Mutational analysis of a nanobody against a bacterial EndoU nuclease

The site on the EndoU nuclease family protein from Anoxybacillus amylolyticus posed a problem of mixed chemistry. Methionine, valine and isoleucine lay among charged residues and loops, so a binder had to cover nonpolar surface without burying polar groups unpaired. All structures and outcomes here were computed, and no binding was measured.

Target sequence: MFPKHMGEGEIKNLIMESVEKGKIRTKHPDGTMEYVYNPNKYGISEMITVVSKDGIIRTSYPIKGSSAVTKK

Starting nanobody: EVQLVESGGGVVQPGGSLRLSCVASRIDVSKSNMAWYRQTPGNQRDWLATILIGGATNYADSVKGRFTVSRDNAKNTVYLQMNSLRPEDTALYYCRDNLDDYWGQGTLVTVSS

Predicted structure:
């Protein structure tokens, strides 16, 4: 989960940044793409953004950093 | 405020070609996933094609090989080149910014039988 001190606008901007600057780690057979991004801010060192074939963001979450390690 | 304005729709014969344009304002089309959809009366909007950030393209199976999505970053414009048109391609065509969830108002394409 994203850090609670982040506003909704900050979270949205970070997620869009992750698609703009991140790299596709995984491309699934149904066309779903997983982006990996290292923002190194907000207590997040690494995050995942999942994008469907049509280009819509389905989910996004931190996977490394203080926000990711033990969070719900 | 973001605006997407489609144009280039019209009436064409089966087998014909048409190029649609989507001019964007207040967003940068090169920094979003820009998509084309179409809708017939009484149905949901169907996804057709997307040009992703970075320029990679994805297509629905129904249009793959016939439709090509592209963009011109200098004109902040996304295109849909439609070839080998069929009567079932008759629809209202929409441009969409799939990251920010903005829709255009649509442009009508009629493929006469």
């Amino acid at each position: 989960m994203f850090p609670k001190h982040m506003g909704e606008g900050e979270i949205k901007n970070l997620i869009m940044e992750s698609v703009e600057k991140g790299k596709i780690r995984t491309k699934h057979p149904d066309g779903t793409m997983e982006y990996v991004y290292n923002p190194n801010k907000y207590g997040i060192s690494e995050m995942i953004t999942v994008v469907s074939k049509d280009g819509i963001i389905r989910t996004s979450y931190p996977i490394k950093g203080s926000s990711a390690v033990t969070k719900k | 405020e973001v605006q997407l304005v489609e144009s280039g729709g019209g009436v064409v014969q089966p087998g014909g070609s048409l190029r649609l344009s989507c001019v964007a304002s207040r967003i940068d089309v090169s920094k979003s996933n820009m998509a084309w959809y179409r809708q017939t009366p009484g149905n949901q909007r169907d996804w057709l094609a997307t040009i992703l950030i970075g320029g990679a393209t994805n297509y629905a199976d129904s249009v793959k090989g016939r439709f090509t999505v592209s963009r011109d970053n200098a004109k902040n414009t996304v295109y849909l080149q439609m070839n080998s048109l069929r009567p079932e391609d008759t629809a209202l065509y929409y441009c969409r910014d799939n990251l920010d969830d903005y829709w255009g108002q649509g442009t009508l394409v009629t493929v006469s039988s």

Numbering is sequential along each chain, and residues belong to the nanobody unless assigned to the target. Each round began from the current lead, and mutations were kept only where stated.

Round 1 tested N33Q in CDR1 and T50I in CDR2, replacing residues hydrogen-bonded to the backbone of target G55 and D54, respectively. The pair amounted to a large loss for predicted binding. No reliable pose emerged, perhaps because the larger side chains crowded that loop.

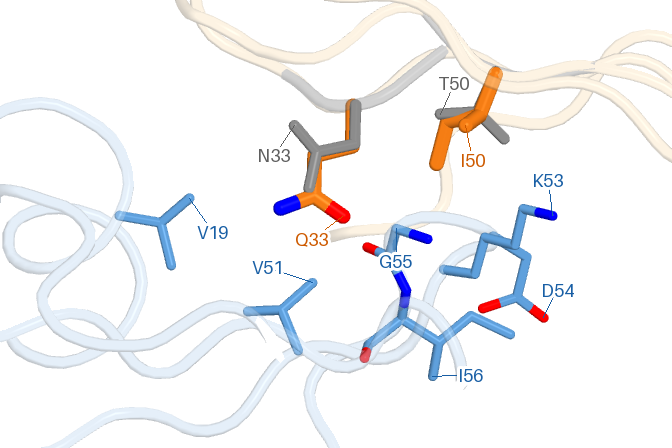
N33Q and T50I overlaid on the earlier pose near target D54 and G55, with old side chains gray, new ones orange and target residues blue. Dashes in these pictures mark polar contacts in a single prediction; some don't hold up in repeat predictions, and the text doesn't count them.

Round 2 combined N33I, beside target G55, with G54R, at a CDR2 glycine lacking steady contacts. With these mutations, the complex was predicted to form more readily, and the variant became the current lead. I33 still lay against target G55, while R54 hydrogen-bonded to the backbone of target K21 and G22. Arginine's long reach and multiple donors probably suited the carbonyls there, although neither mutation was tested alone.

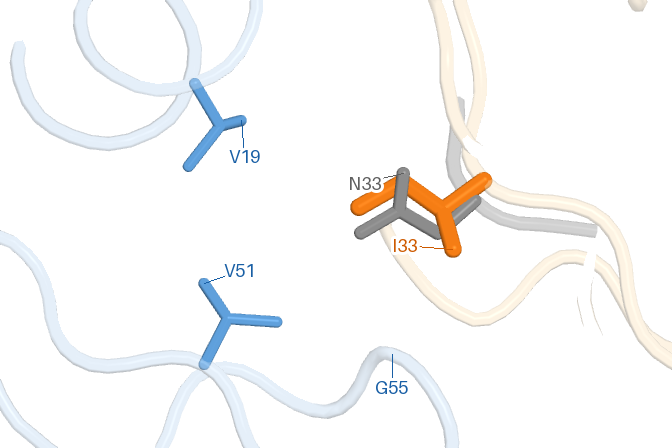
N33I near target V19, V51 and G55.

Round 3 introduced A56I in CDR2 and D100G in CDR3. A56 had no steady partner, and D100 grazed target K12 and M16. Compared with the current lead, the variant lost predicted affinity. I56 only brushed target I24, G100 held no contact, and L99 left target V19, possibly because glycine loosened CDR3 in this background.

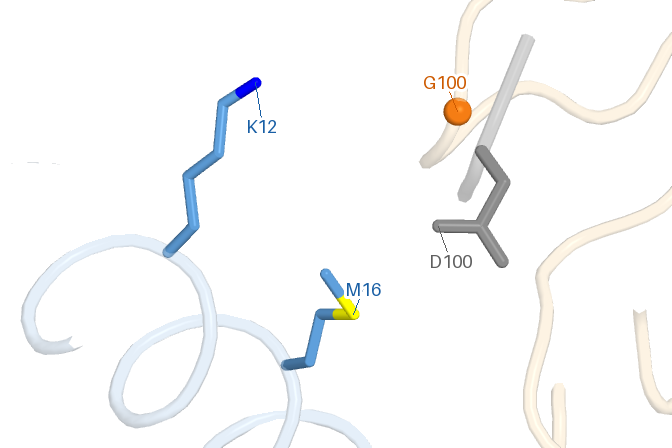
D100G near target K12 and M16.

Round 4 paired D28S, at a noncontacting CDR1 position, with T50A, which removed the hydroxyl bonded to target D54. Predicted affinity worsened. S28 remained unengaged and A50 only skimmed the target loop, while R54 lost its bond to target K21 and L99 lost target V19. New packing of R54 against target E20 apparently did not compensate.

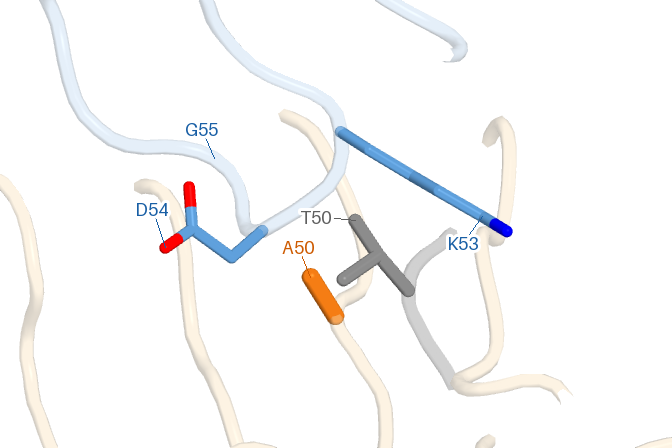
T50A near target K53, D54 and G55.

Round 5 made I53P, at a CDR2 residue resting on target V19 and E20, together with A56I at the unengaged alanine. The result was a gain for modelled binding, and both were kept. P53 preserved that packing, I56 brushed target I24, M33 and Y35, and I33 gained target M16, V19 and I57, although R54 and L99 gave up some contacts. Proline may have stiffened CDR2 in a shape that seated I33 better.

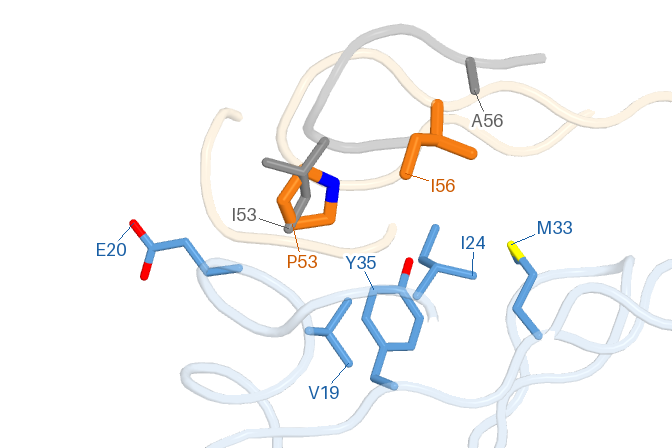
I53P and A56I near target V19, E20, I24, M33 and Y35.

Round 6 tested S32Q and D100G. S32 in CDR1 grazed target M16, and D100 now formed a salt bridge with target K12. So mutated, the binder was expected to form its complex about as readily. Q32 remained peripheral, the bridge disappeared, and framework W47 gained a hydrogen bond to the backbone of target D54. The bridge was probably either worth little or offset.

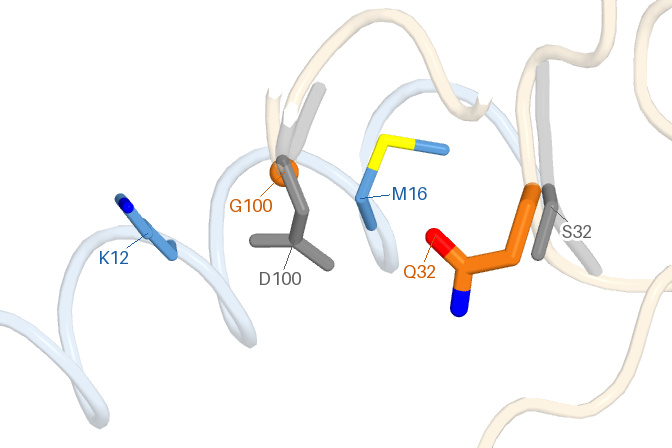
D100G and S32Q near target K12 and M16.

Round 7 introduced I33E and R54D. I33 contacted target M16, V19, G55 and I57, while R54 bonded to the backbone of target V19, E20 and G22. Relative to the current lead, predicted affinity fell steeply, and no dependable pose was found. Carboxylates were probably ill suited both to a nonpolar patch and to carbonyls beside target E20.

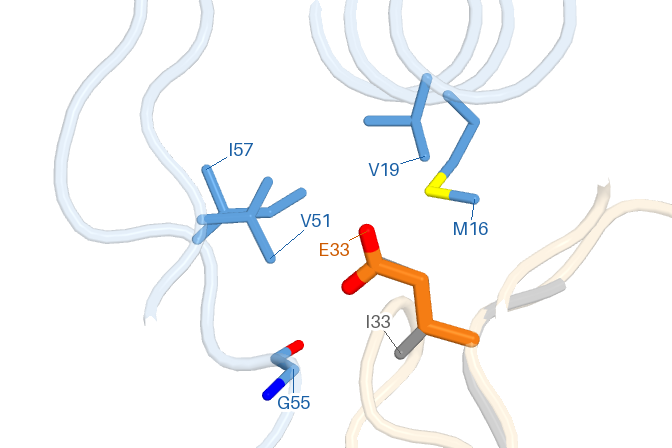
I33E overlaid on the earlier pose near target M16, V19, G55 and I57.

Round 8 combined L52K, at a CDR2 leucine touching target M33, with R54A at the backbone-binding arginine. Computed affinity worsened greatly. K52 made only glancing contacts, A54 had no steady partner, and N58 lost its hydrogen bond to target K53. Both the missing arginine bonds and a charge beside methionine could have contributed.

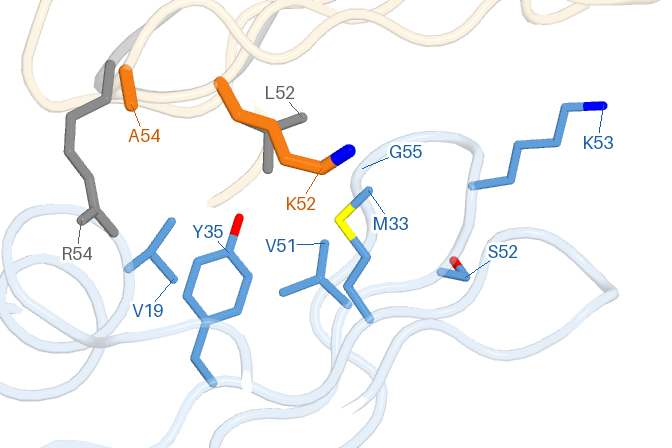
L52K and R54A near target V19, M33, Y35 and K53.

Round 9 made R54I and N58F, replacing CDR2 side chains bonded to the backbone around target E20 and at target K53, respectively. This was a large loss for predicted binding. The pose was uncertain, but neither new side chain could donate a hydrogen bond, which suggested that two anchors had gone.

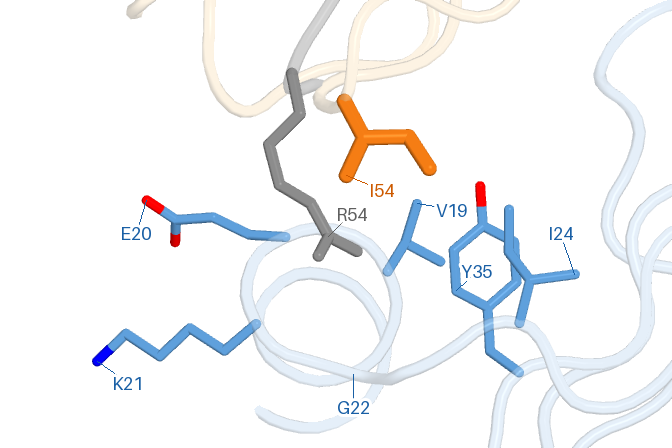
R54I near target V19, E20, K21 and G22.

Round 10 applied the reversions P53I and R54G to the residues facing target V19 and E20. With both restored, the complex was predicted to form far less readily. I53 kept proline's contacts, but G54 held none, I33 lost target M16 and I57, and N98 lost its bond to target G55. One or both of the replaced residues apparently helped position the other loops.

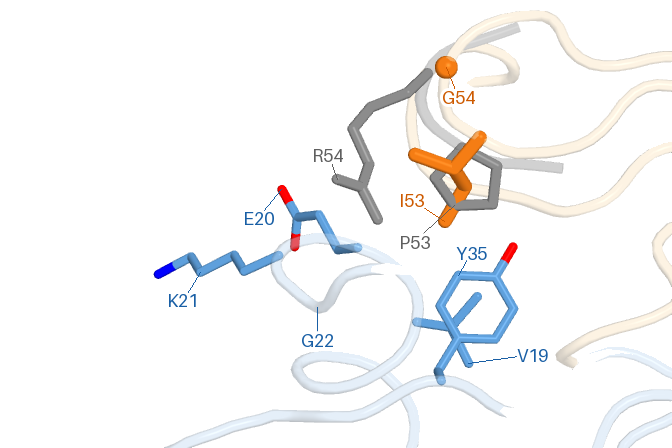
R54G and P53I near target V19, E20, K21 and G22.

Round 11 tested S32T, I33F, R54L and L99F. S32, I33 and L99 all bordered target M16, L99 also touched target K12, and R54 held the target backbone. Against the current lead, the variant showed a large loss of modelled affinity. T32 stayed peripheral and both phenylalanines added contacts, but L54 only grazed target E20, and P53 left target V19. Extra nonpolar packing seemingly could not replace the arginine's bonds.

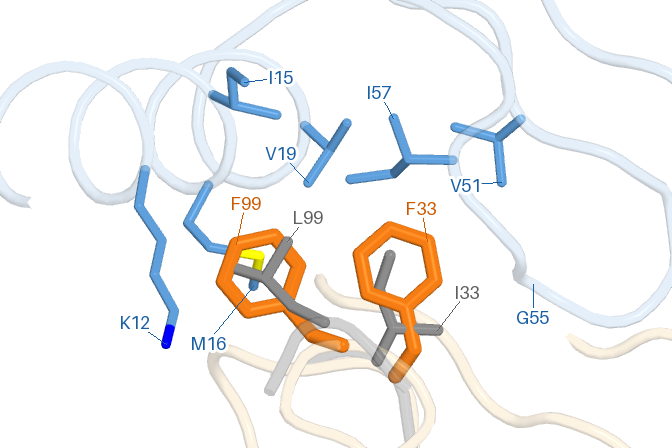
I33F and L99F near target K12, M16, V19 and I57.

Round 12 combined S32Q, T50A, Y59K and D100G. The old residues, respectively, grazed target M16, bonded to target D54, made a main-chain bond to target K53 and paired with target K12. Predicted affinity improved, and all four were kept. K59 in CDR2 retained the main-chain bond, while the other three touched only lightly. P53, R54 and I56 gained packing on target M16, E20 and M33, respectively, as I33 left target I57 and L52 left target M33. Since S32Q with D100G had been neutral, T50A or Y59K probably helped CDR2 settle, although T50A had accompanied a loss in round 4.

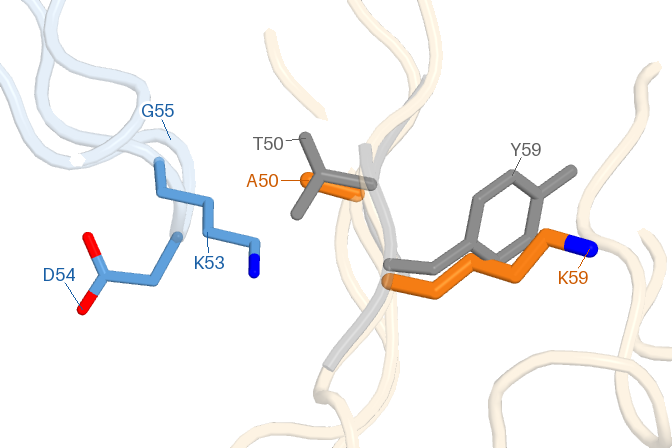
T50A and Y59K near target K53, D54 and G55.

Round 13 introduced K59R and N98D. K59 bonded to target K53, and N98 in CDR3 bonded to the backbone of target D54 and G55. The pair was a heavy loss for predicted binding and gave no trustworthy pose. N98D was the likelier cause, since aspartate lacks the amide donor and would bring negative charge near target D54.

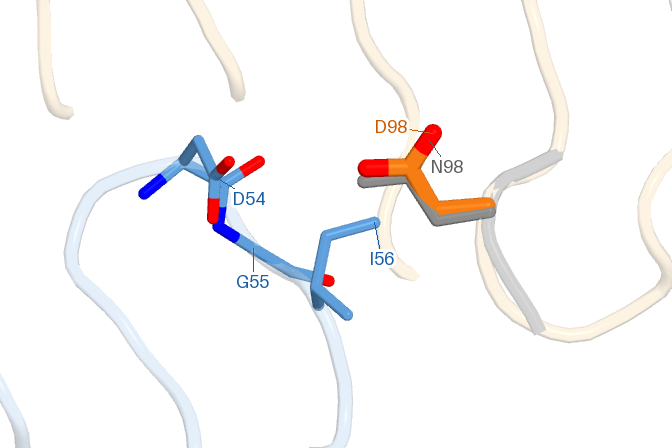
N98D overlaid on the earlier pose near target D54, G55 and I56.

Round 14 made I33M, N58Y, K59Y and L99D. I33 lay on the nonpolar patch, N58 and K59 held target K53, and L99 covered target K12, I15, M16 and I57. Given these changes, the complex was expected to form much less readily. The nanobody adopted a different pose, with M33 against target M16 and E20, D99 unengaged and Y58 on the leucine's former site. The cost of burying aspartate may have driven the shift.

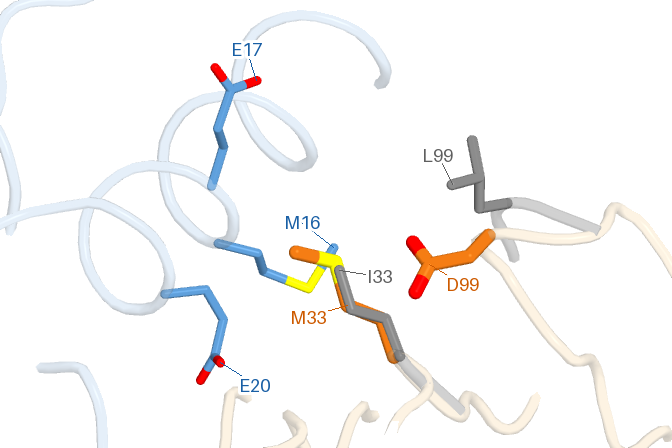
I33M and L99D, with the old binder overlaid on the new pose near target M16, E17 and E20.

Round 15 paired I33L, at the residue touching target M16, V19 and G55, with R54L at the backbone-binding arginine. Compared with the current lead, predicted affinity dropped sharply. L33 packed only against target I57, and L54 merely brushed target E20. Lost hydrogen bonds probably mattered, and leucine's different branching may have added to the cost.

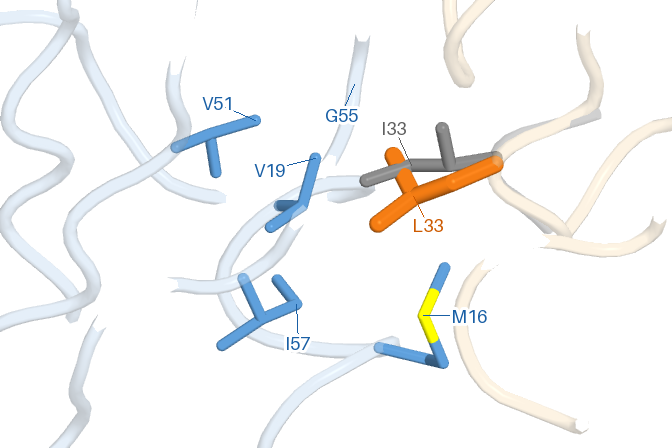
I33L near target M16, V19, G55 and I57.

Round 16 tested R54A and L99E, altering the same arginine and the leucine over target K12, I15, M16 and I57. Modelled affinity worsened. A54 scarcely reached target E20, and E99 kept only target M16 and I57. Renewed packing by I33 and L52 may have cushioned the loss of the arginine's bonds.

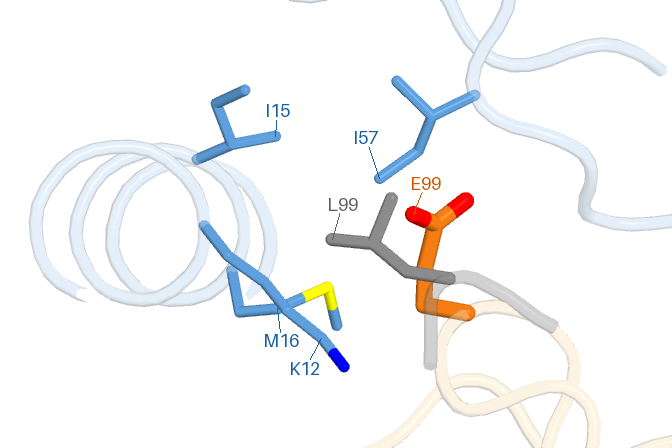
L99E near target K12, I15, M16 and I57.

Round 17 introduced A50F and I56L, where alanine skimmed the loop at target D54 and isoleucine rested on target M33. Together they were a large loss for computed binding. F50 pressed on target D54 and G55, L56 disengaged, and the bonds from R54 to target V19 and from K59 to target K53 disappeared. The ring probably wedged CDR2 away.

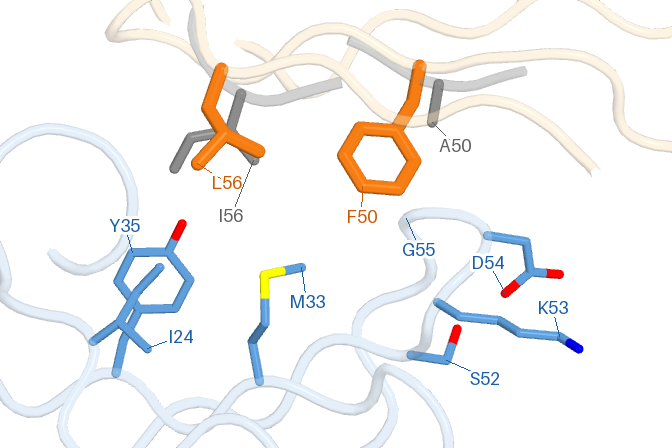
A50F and I56L near target M33, K53, D54 and G55.

Round 18 combined I33A, over target M16, V19 and G55, with I56L beside target M33. With this pair, the complex was predicted to form far less readily. L56 kept its contact this time, but A33 reached only target G55, and P53, R54 and K59 each lost an interaction. Alanine was probably too small to fill the patch.

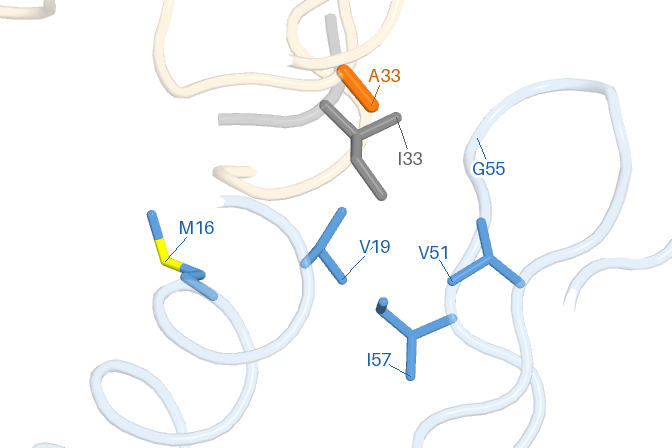
I33A near target M16, V19 and G55.

Round 19 made I33Y and L99F at two aliphatic residues sharing target M16. Relative to the current lead, the variant showed a large loss of predicted affinity and could not be placed with confidence. Two phenylalanines had been accommodated in round 11, so the tyrosine hydroxyl or the changed background may have mattered as well as bulk.

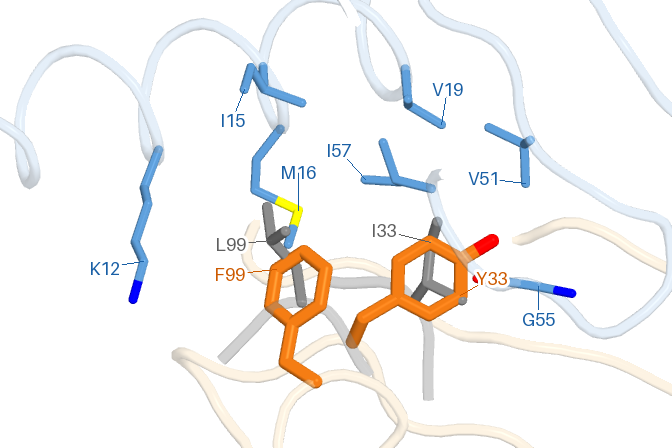
I33Y and L99F overlaid on the earlier pose near target K12, M16, V19 and I57.

The best design was the round 12 variant, predicted to bind far better than the starting nanobody. It carried S32Q, N33I, T50A, I53P, G54R, A56I, Y59K and D100G.

Final sequence: EVQLVESGGGVVQPGGSLRLSCVASRIDVSKQIMAWYRQTPGNQRDWLAAILPRGITNKADSVKGRFTVSRDNAKNTVYLQMNSLRPEDTALYYCRDNLGDYWGQGTLVTVSS

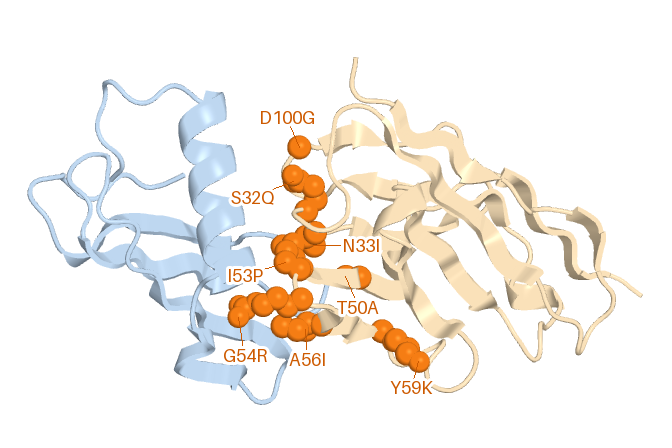
The final complex, with the target pale blue, the binder pale orange and side chains that differ from the start as orange spheres.

Because mutations were always tested in groups, individual preferences remained inferences. The predictions most consistently favored arginine at position 54, donating hydrogen bonds to the backbone of target V19, E20 and G22, and every variant that removed it fared worse. They also favored medium-sized aliphatic residues around target M16, namely I33, P53 and L99, with I56 against target M33. The loop from target K53 to G55 was best held by the amides of N58 and N98, the main chain at position 59, and framework W47 and D61, the last through a salt bridge to target K53. Position 50 was best kept small, while positions 32 and 100 tolerated change. The predictions argued against acidic residues at positions 33, 54, 98 and 99, aromatic rings at 33, 50, 58 and 99, and shrinking position 33 to alanine.